Engineer: The target is a bacterial histidine triad (HIT) protein: MENCVFCKIIDREIPSFIIDEDDTLIVFVSRENHPLIVPKKHIPNIFELDDETAAAIMKKAIKIATATKAALESDGIYITQTNGEAAGQDVFHYHMHIYPKWSDQRTLERDDKSRQDLAEKIKEKLL

The starting minibinder is: RVFVPIDDAERIVRAYLEAEKAGDSKRANELRALFIELKDQDSIRRIREVLGEELYQRWAWAIN

Structure prediction before any mutation:
Amino acid sequence: MENCVFCKIIDREIPSFIIDEDDTLIVFVSRENHPLIVPKKHIPNIFELDDETAAAIMKKAIKIATATKAALESDGIYITQTNGEAAGQDVFHYHMHIYPKWSDQRTLERDDKSRQDLAEKIKEKLL
Amino acid sequence: RVFVPIDDAERIVRAYLEAEKAGDSKRANELRALFIELKDQDSIRRIREVLGEELYQRWAWAIN
């Protein structure tokens, strides 16, 4: 949709650090420096997902979570999403967050160079 | 905790966009923290109303 920030990222009107992409989905680095899995079609939330897109998202989540854990040597992966304003959703285009987690509660830097580096590291593990 | 008045939302978002344009990552990160406080203090509907759609989408991207 013309005003959706994620649609603009998909259309390359706003720059992003892309990790992976196919005909249905795009995976890019969030402003908080973790992967986001996003359908290219503007689907607002989980209640609007068709079965085929939902299956594609979950299959992608396996690949991205595995690659992220390996690339960053994290101890675990935290997967989350918000669906609806009451749940804290603020971009009304479905997206799944893939957070690496370390036992020592390490955090990542959020600057553009660190986000670019994250994208490259994860892409290497996808190959 | 820092209180962020809703009436300051537009000024803060525009300052963030200028810091990003200038490549001032430290300033941009400081301003992004105020966006999170704004979300905690007000409803999405109120924030969207005050900012208008274009600035709202930039604010929402910044905290995702």

Analyst: All structures and binding effects here are predicted by computation, not measured in a laboratory.

Engineer: Is the target predicted to be bound less tightly after N64Q?

Analyst: No, more tightly. The binder's C-terminal residue keeps its hydrogen bonds to target S30, D90 and H95, while a backbone bond shifts from target R31 to E32. Glutamine also reaches target F6 and V91, so its extra methylene probably fills the site better. This becomes the parent sequence.

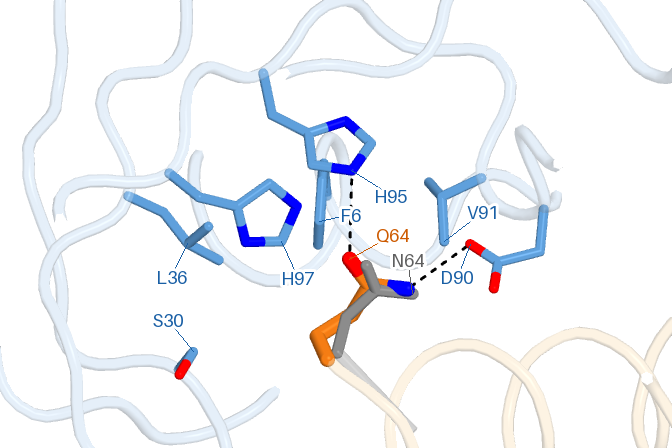
N64Q near target F6, S30, D90, V91 and H95, with the old side chain gray, the new one orange and target residues blue. Dashes in these pictures mark polar contacts in a single prediction; a bond that most other predictions lack is treated as absent in the text.

Engineer: I only have budget for variants predicted to improve binding. Does Y16F/K39S/W59F qualify?

Analyst: It doesn't; predicted binding falls sharply. Phenylalanine lacks the hydroxyl that binder Y16 offers target R31. Serine loses binder K39's salt bridge to target D90 and hydrogen bond to G88, and F59 loses a faint D90 contact. The polar losses are plausible causes, though none is isolated.

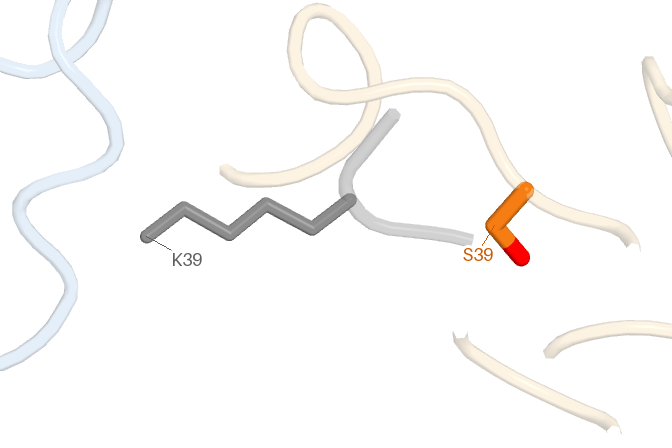
K39S, with the old binder overlaid on the new pose and no target residue near enough to draw.

Engineer: Is E20K/K39L/R48H/W61L expected to enhance or reduce affinity?

Analyst: Expected to reduce it greatly, with no reliable placement of the binder. In the parent, E20 and K39 pair with target R31 and D90, R48 grazes F92, and W61 rests against V5, F6, I9, F28, S30 and R31. Losing both charge pairs and shrinking that large ring could all contribute.

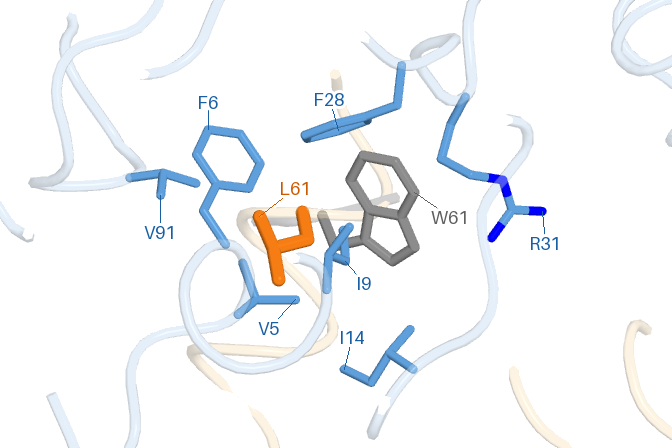
W61L overlaid on the parent's pose, near target V5, F6, I9 and F28.

Engineer: Does E20W/R45H/I63A loosen predicted binding?

Analyst: Yes, greatly, and the binder's position becomes uncertain. Tryptophan cannot replace binder E20's salt bridge to target R31. Binder R45 bonds to target E85 through its backbone, and I63 only brushes the target, so the lost charge is my main suspect.

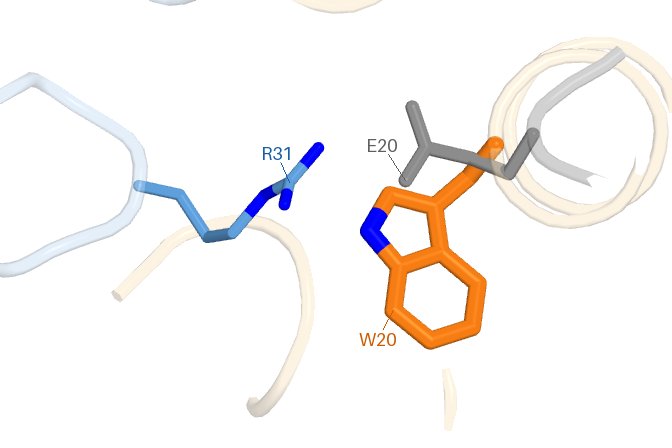
E20W beside target R31.

Engineer: Does Y16E/W59T/A62W/Q64Y earn a place in my budget?

Analyst: No; predicted binding drops steeply, with no dependable pose. Binder Y16 bonds to target R31, while W59 and A62 touch the target only lightly. Tyrosine may be too bulky for Q64's site by target D90 and H95, and tryptophan at binder position 62 may add crowding.

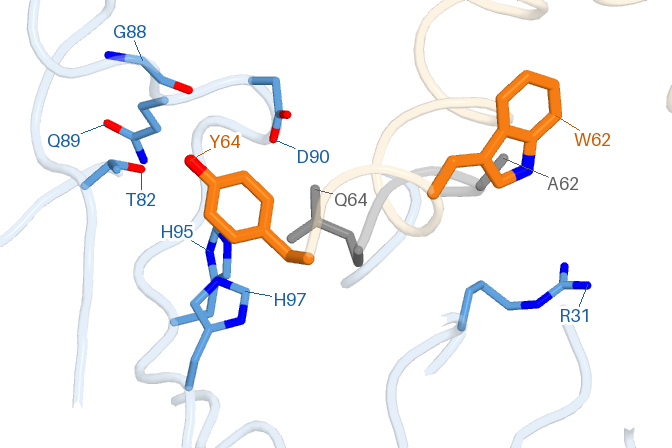
Q64Y and A62W overlaid on the parent's pose, near target R31, D90 and H95.

Engineer: Should I expect S25Y/D42Y/R58M to enhance or reduce affinity?

Analyst: Expect it to enhance affinity. Binder S25 only grazes target D111, whereas tyrosine lies against D111 and D112 and hydrogen-bonds to D112. Binder M58 gains a nonpolar contact with target V5; position 42 stays uninvolved. These gains may outweigh the loss of binder Y16's bond to target R31. All three substitutions enter the parent sequence.

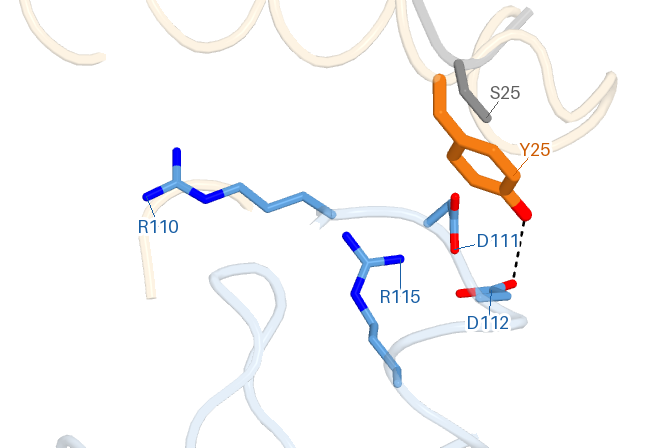
S25Y near target R110, D111, D112 and R115.

Engineer: Is the modelled complex less tight after P5D/F35L/D40E/V50A?

Analyst: No, tighter, although none of these positions steadily contacts the target before or after. Binder E20 gains a salt bridge to target R115 and W59 settles against D90, while binder I44, M58 and Q64 each lose a contact. The contacts don't clearly explain the gain. All four substitutions carry forward.

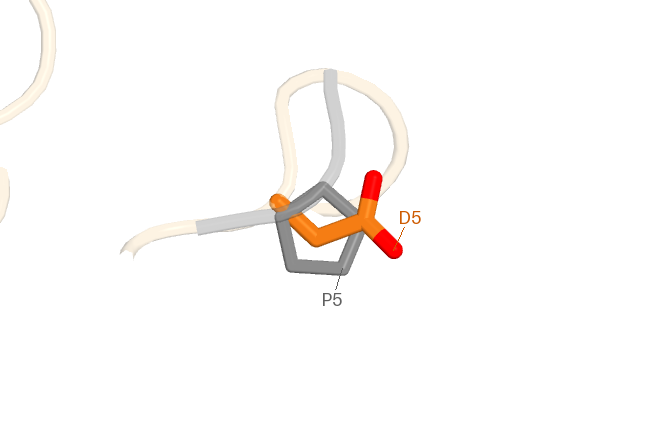
P5D, with no target residue near enough to draw.

Engineer: Is N29A/R45H/W61Y/Q64H worth funding?

Analyst: No; predicted binding is much weaker. Alanine loses binder N29's hydrogen bond to the backbone of target R110. Binder Y61 misses target F6, F28 and S30, which tryptophan reaches. Binder H64 keeps the hydrogen bonds but loses target F6, and position 45 still only skims E85. Thinner nonpolar packing is one likely factor.

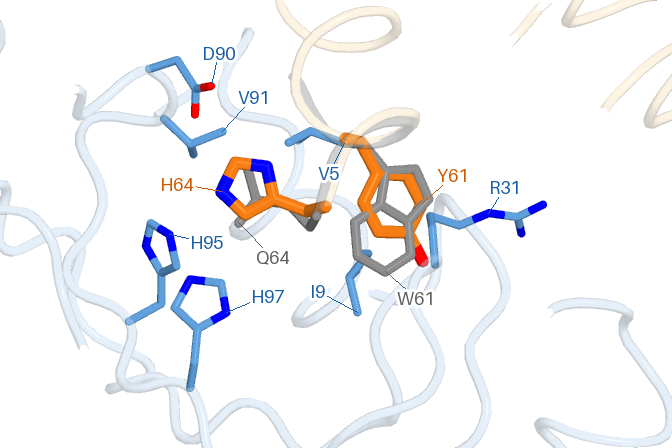
Q64H and W61Y near target V5, I9, R31, D90 and H95.

Engineer: Which way is L34E/K39Y/R45E/Q57I expected to move affinity?

Analyst: Far down, with no trustworthy pose. Tyrosine removes binder K39's charge pairing with target D90, and E45 puts an acid near target E85. Isoleucine lacks the amide of binder Q57, which lies against target N3 and C4 and bonds to V5's backbone. Binder L34 has no steady contact to lose.

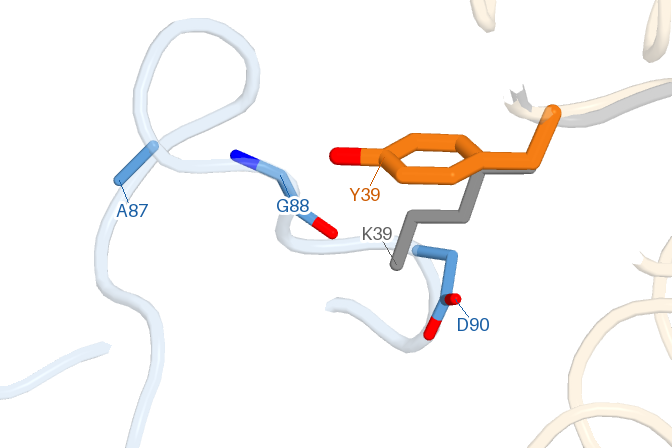
K39Y overlaid on the parent's pose, near target A87, G88 and D90.

Engineer: Is the target predicted to be held less tightly after I36Q/M58Q/I63P?

Analyst: Yes, much less, and the placement is unreliable. In the parent, M58 touches target I14, while I36 and I63 make only glancing contacts. Proline may distort the end of the binder's fourth helix, which positions W61 and Q64, and the glutamines may weaken hydrophobic packing.

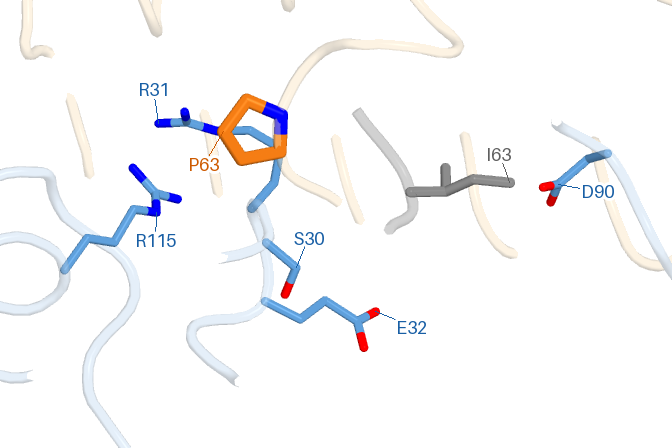
I63P overlaid on the parent's pose, near target S30, R31, E32 and D90.

Engineer: Does K39H/A60F/W61N/A62Y make the budget?

Analyst: It doesn't; predicted binding plunges and no pose is convincing. Asparagine cannot cover the hydrophobic patch under binder W61, and mostly neutral histidine is a poor substitute for K39 against target D90. Large rings also replace binder alanines beside target D90 and R31, where room may be scarce.

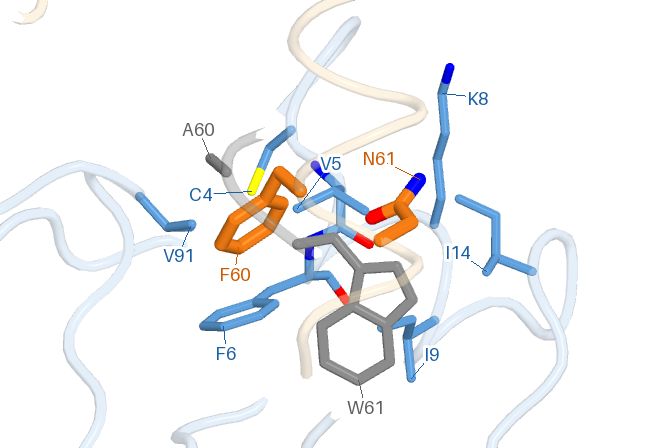
W61N and A60F overlaid on the parent's pose, near target V5, F6, I9 and V91.

Engineer: Is R32F/K39E/R45A/I63L expected to be enhancing or reducing?

Analyst: Expected to be strongly reducing. Binder F32 lies against target R110 and removes a like-charge pairing, but E39 turns the salt bridge with target D90 into a likely repulsion. Binder E20 and Y25 also lose their bonds to target R115 and D112. Positions 45 and 63 have only slight contacts at stake.

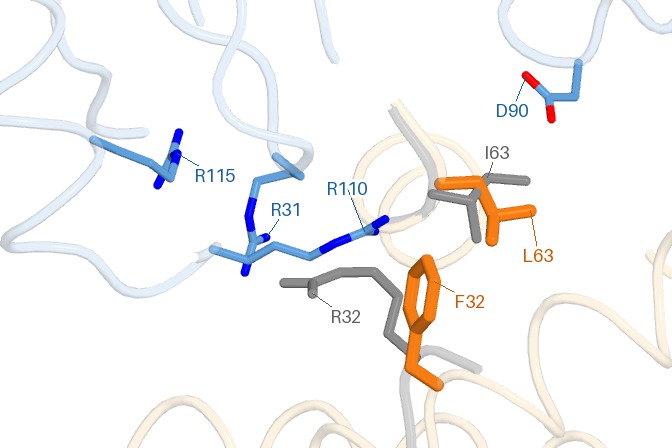
R32F and I63L near target R31, D90, R110 and R115.

Engineer: Does R32S/K39P/Y56P/Q57Y weaken the predicted grip?

Analyst: Yes, severely, leaving the pose unresolved. Serine removes binder R32's charge near target R110 and R115, but prolines in two helices probably disturb the fold. The side chains of binder K39, Y56 and Q57, which bond to the backbones of target G88, D90 and V5, are also gone.

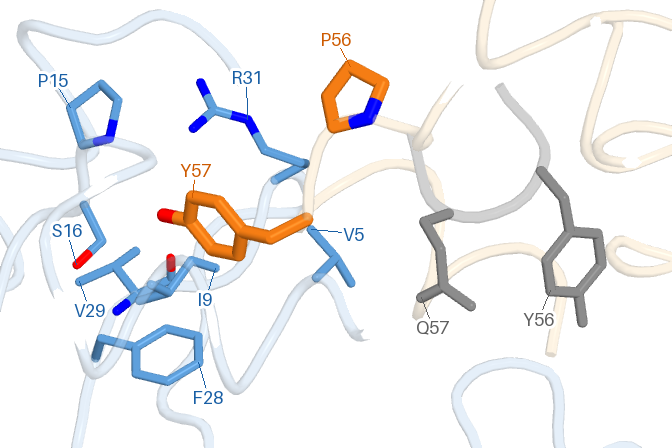
Q57Y and Y56P overlaid on the parent's pose, near target V5, I9, F28 and R31.

Engineer: Would Y25S/L35A/I47T/Q64N qualify for funding?

Analyst: No; computed binding goes far down. Binder S25 loses target D111 and D112, and N64 loses F6 and the bond to H95. Binder E20 and N29 also let go of target R115 and R110. Positions 35 and 47 make no steady target contact, though smaller residues there might loosen the fold.

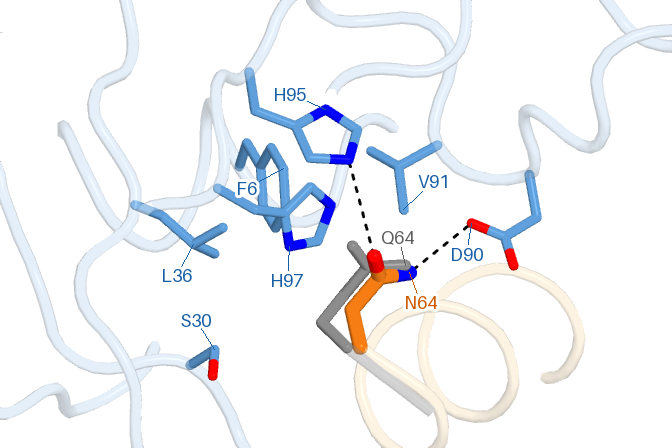
Q64N near target F6, S30, D90 and H95.

Engineer: Is E20F expected to raise or lower affinity?

Analyst: Expected to lower it greatly, with no credible pose. Binder E20 bridges target R31 and R115, which a neutral ring cannot do. This lone substitution suggests that those salt bridges matter far more than any repulsion from nearby target D112.

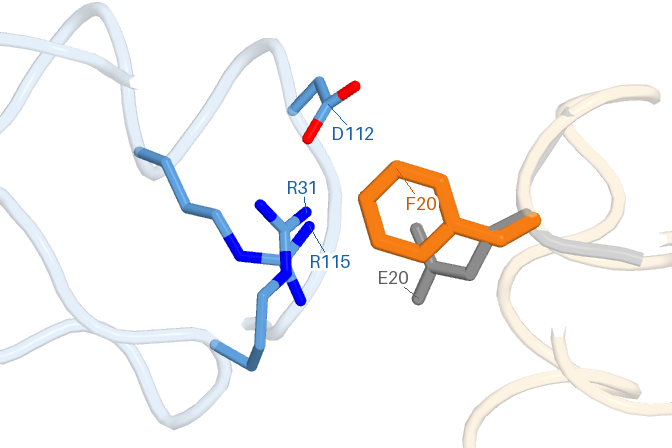
E20F overlaid on the parent's pose, near target R31, D112 and R115.

Engineer: Is predicted binding less tight after Q64N alone?

Analyst: Yes, less tight. Asparagine keeps the bonds to target S30, D90 and H95 but misses F6, and binder W61 loses target F6, I9 and F28. The longer glutamine seems to help seat the neighboring tryptophan, consistent with the first step.

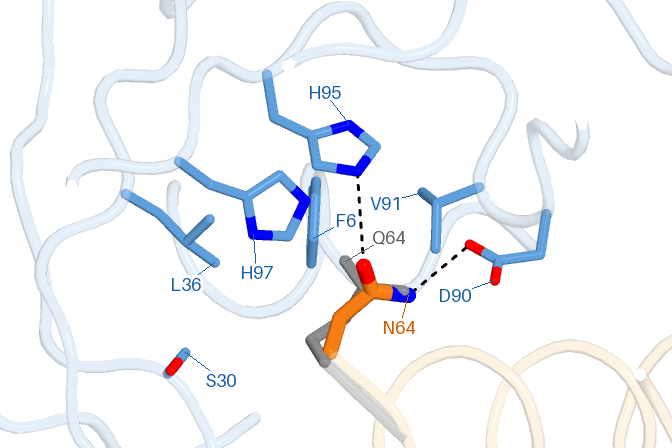
Q64N among target F6, S30, D90, V91 and H95.

Engineer: Should my budget cover N29R/K39N/I44N?

Analyst: No; predicted binding falls heavily and the binder has no settled position. Arginine puts a positive charge where binder N29 bonds to target R110. The asparagines remove K39's charge beside target D90 and I44's nonpolar bulk against target E85, D90 and F92. Any of these could contribute.

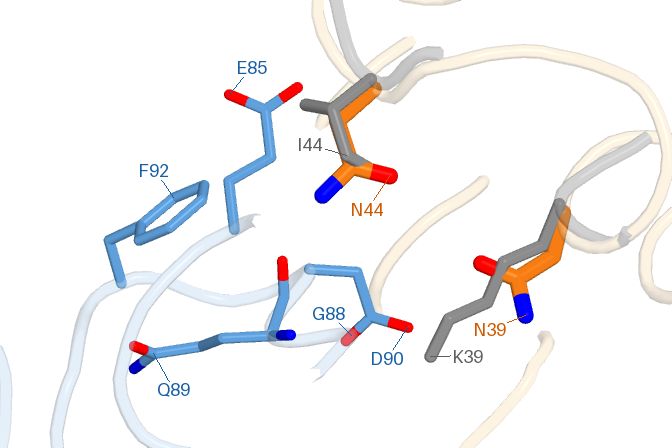
I44N and K39N overlaid on the parent's pose, near target E85, G88, D90 and F92.

Engineer: Is Y25S/E30R/E40D/E54D expected to enhance or reduce affinity?

Analyst: Expected to reduce it greatly. Binder S25 merely brushes target D111 and loses D112, while E20 and N29 again release target R115 and R110. The other three positions make little or no contact. Both variants with Y25S lose this region, implicating the tyrosine without isolating it.

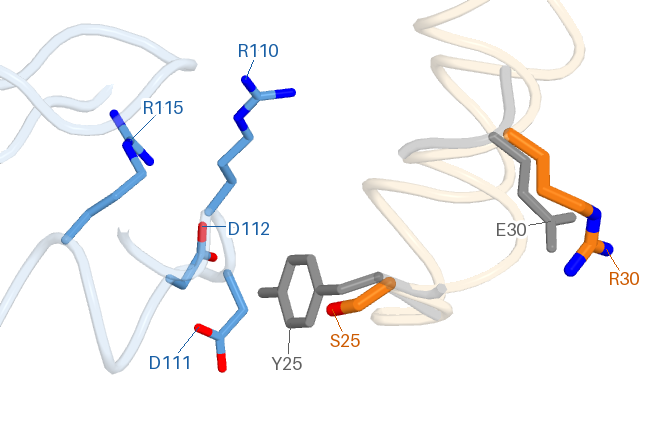
Y25S and E30R near target R110, D111, D112 and R115.

Engineer: Which design comes out best, and what does this target want?

Analyst: The parent sequence from step seven is predicted to bind far better than the start, with a confidently modelled interface: RVFVDIDDAERIVRAYLEAEKAGDYKRANELRALLIELKEQYSIRRIREALGEELYQMWAWAIQ

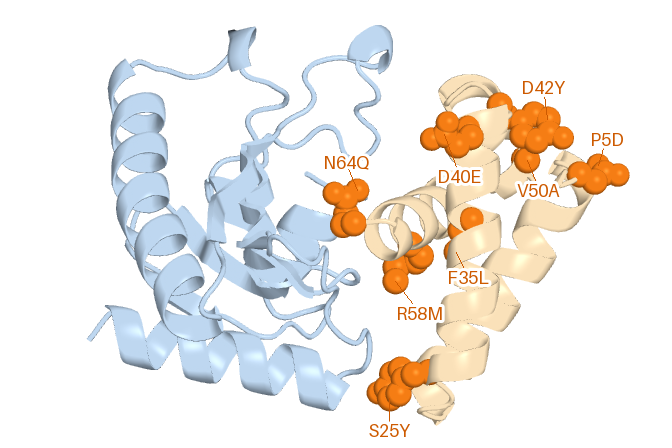
The final complex, target pale blue and binder pale orange, with side chains changed from the start as orange spheres.

Analyst: Single substitutions give the clearest evidence. The predictions favor an acid at binder position 20, between target R31 and R115, and glutamine over asparagine at 64, reaching target F6 while bonding to D90 and H95.

Combined substitutions suggest keeping binder W61's large ring on target V5, F6, I9 and F28, K39's positive charge at target D90, and I44's nonpolar bulk against target F92. They also favor binder Y25's ring and hydroxyl at target D111 and D112, and hydrogen-bonding side chains at binder 29, 56 and 57. They argue against losing either charged anchor, shrinking binder residues 25 or 61, putting large rings at 60, 62 or 64, and introducing proline into the helices.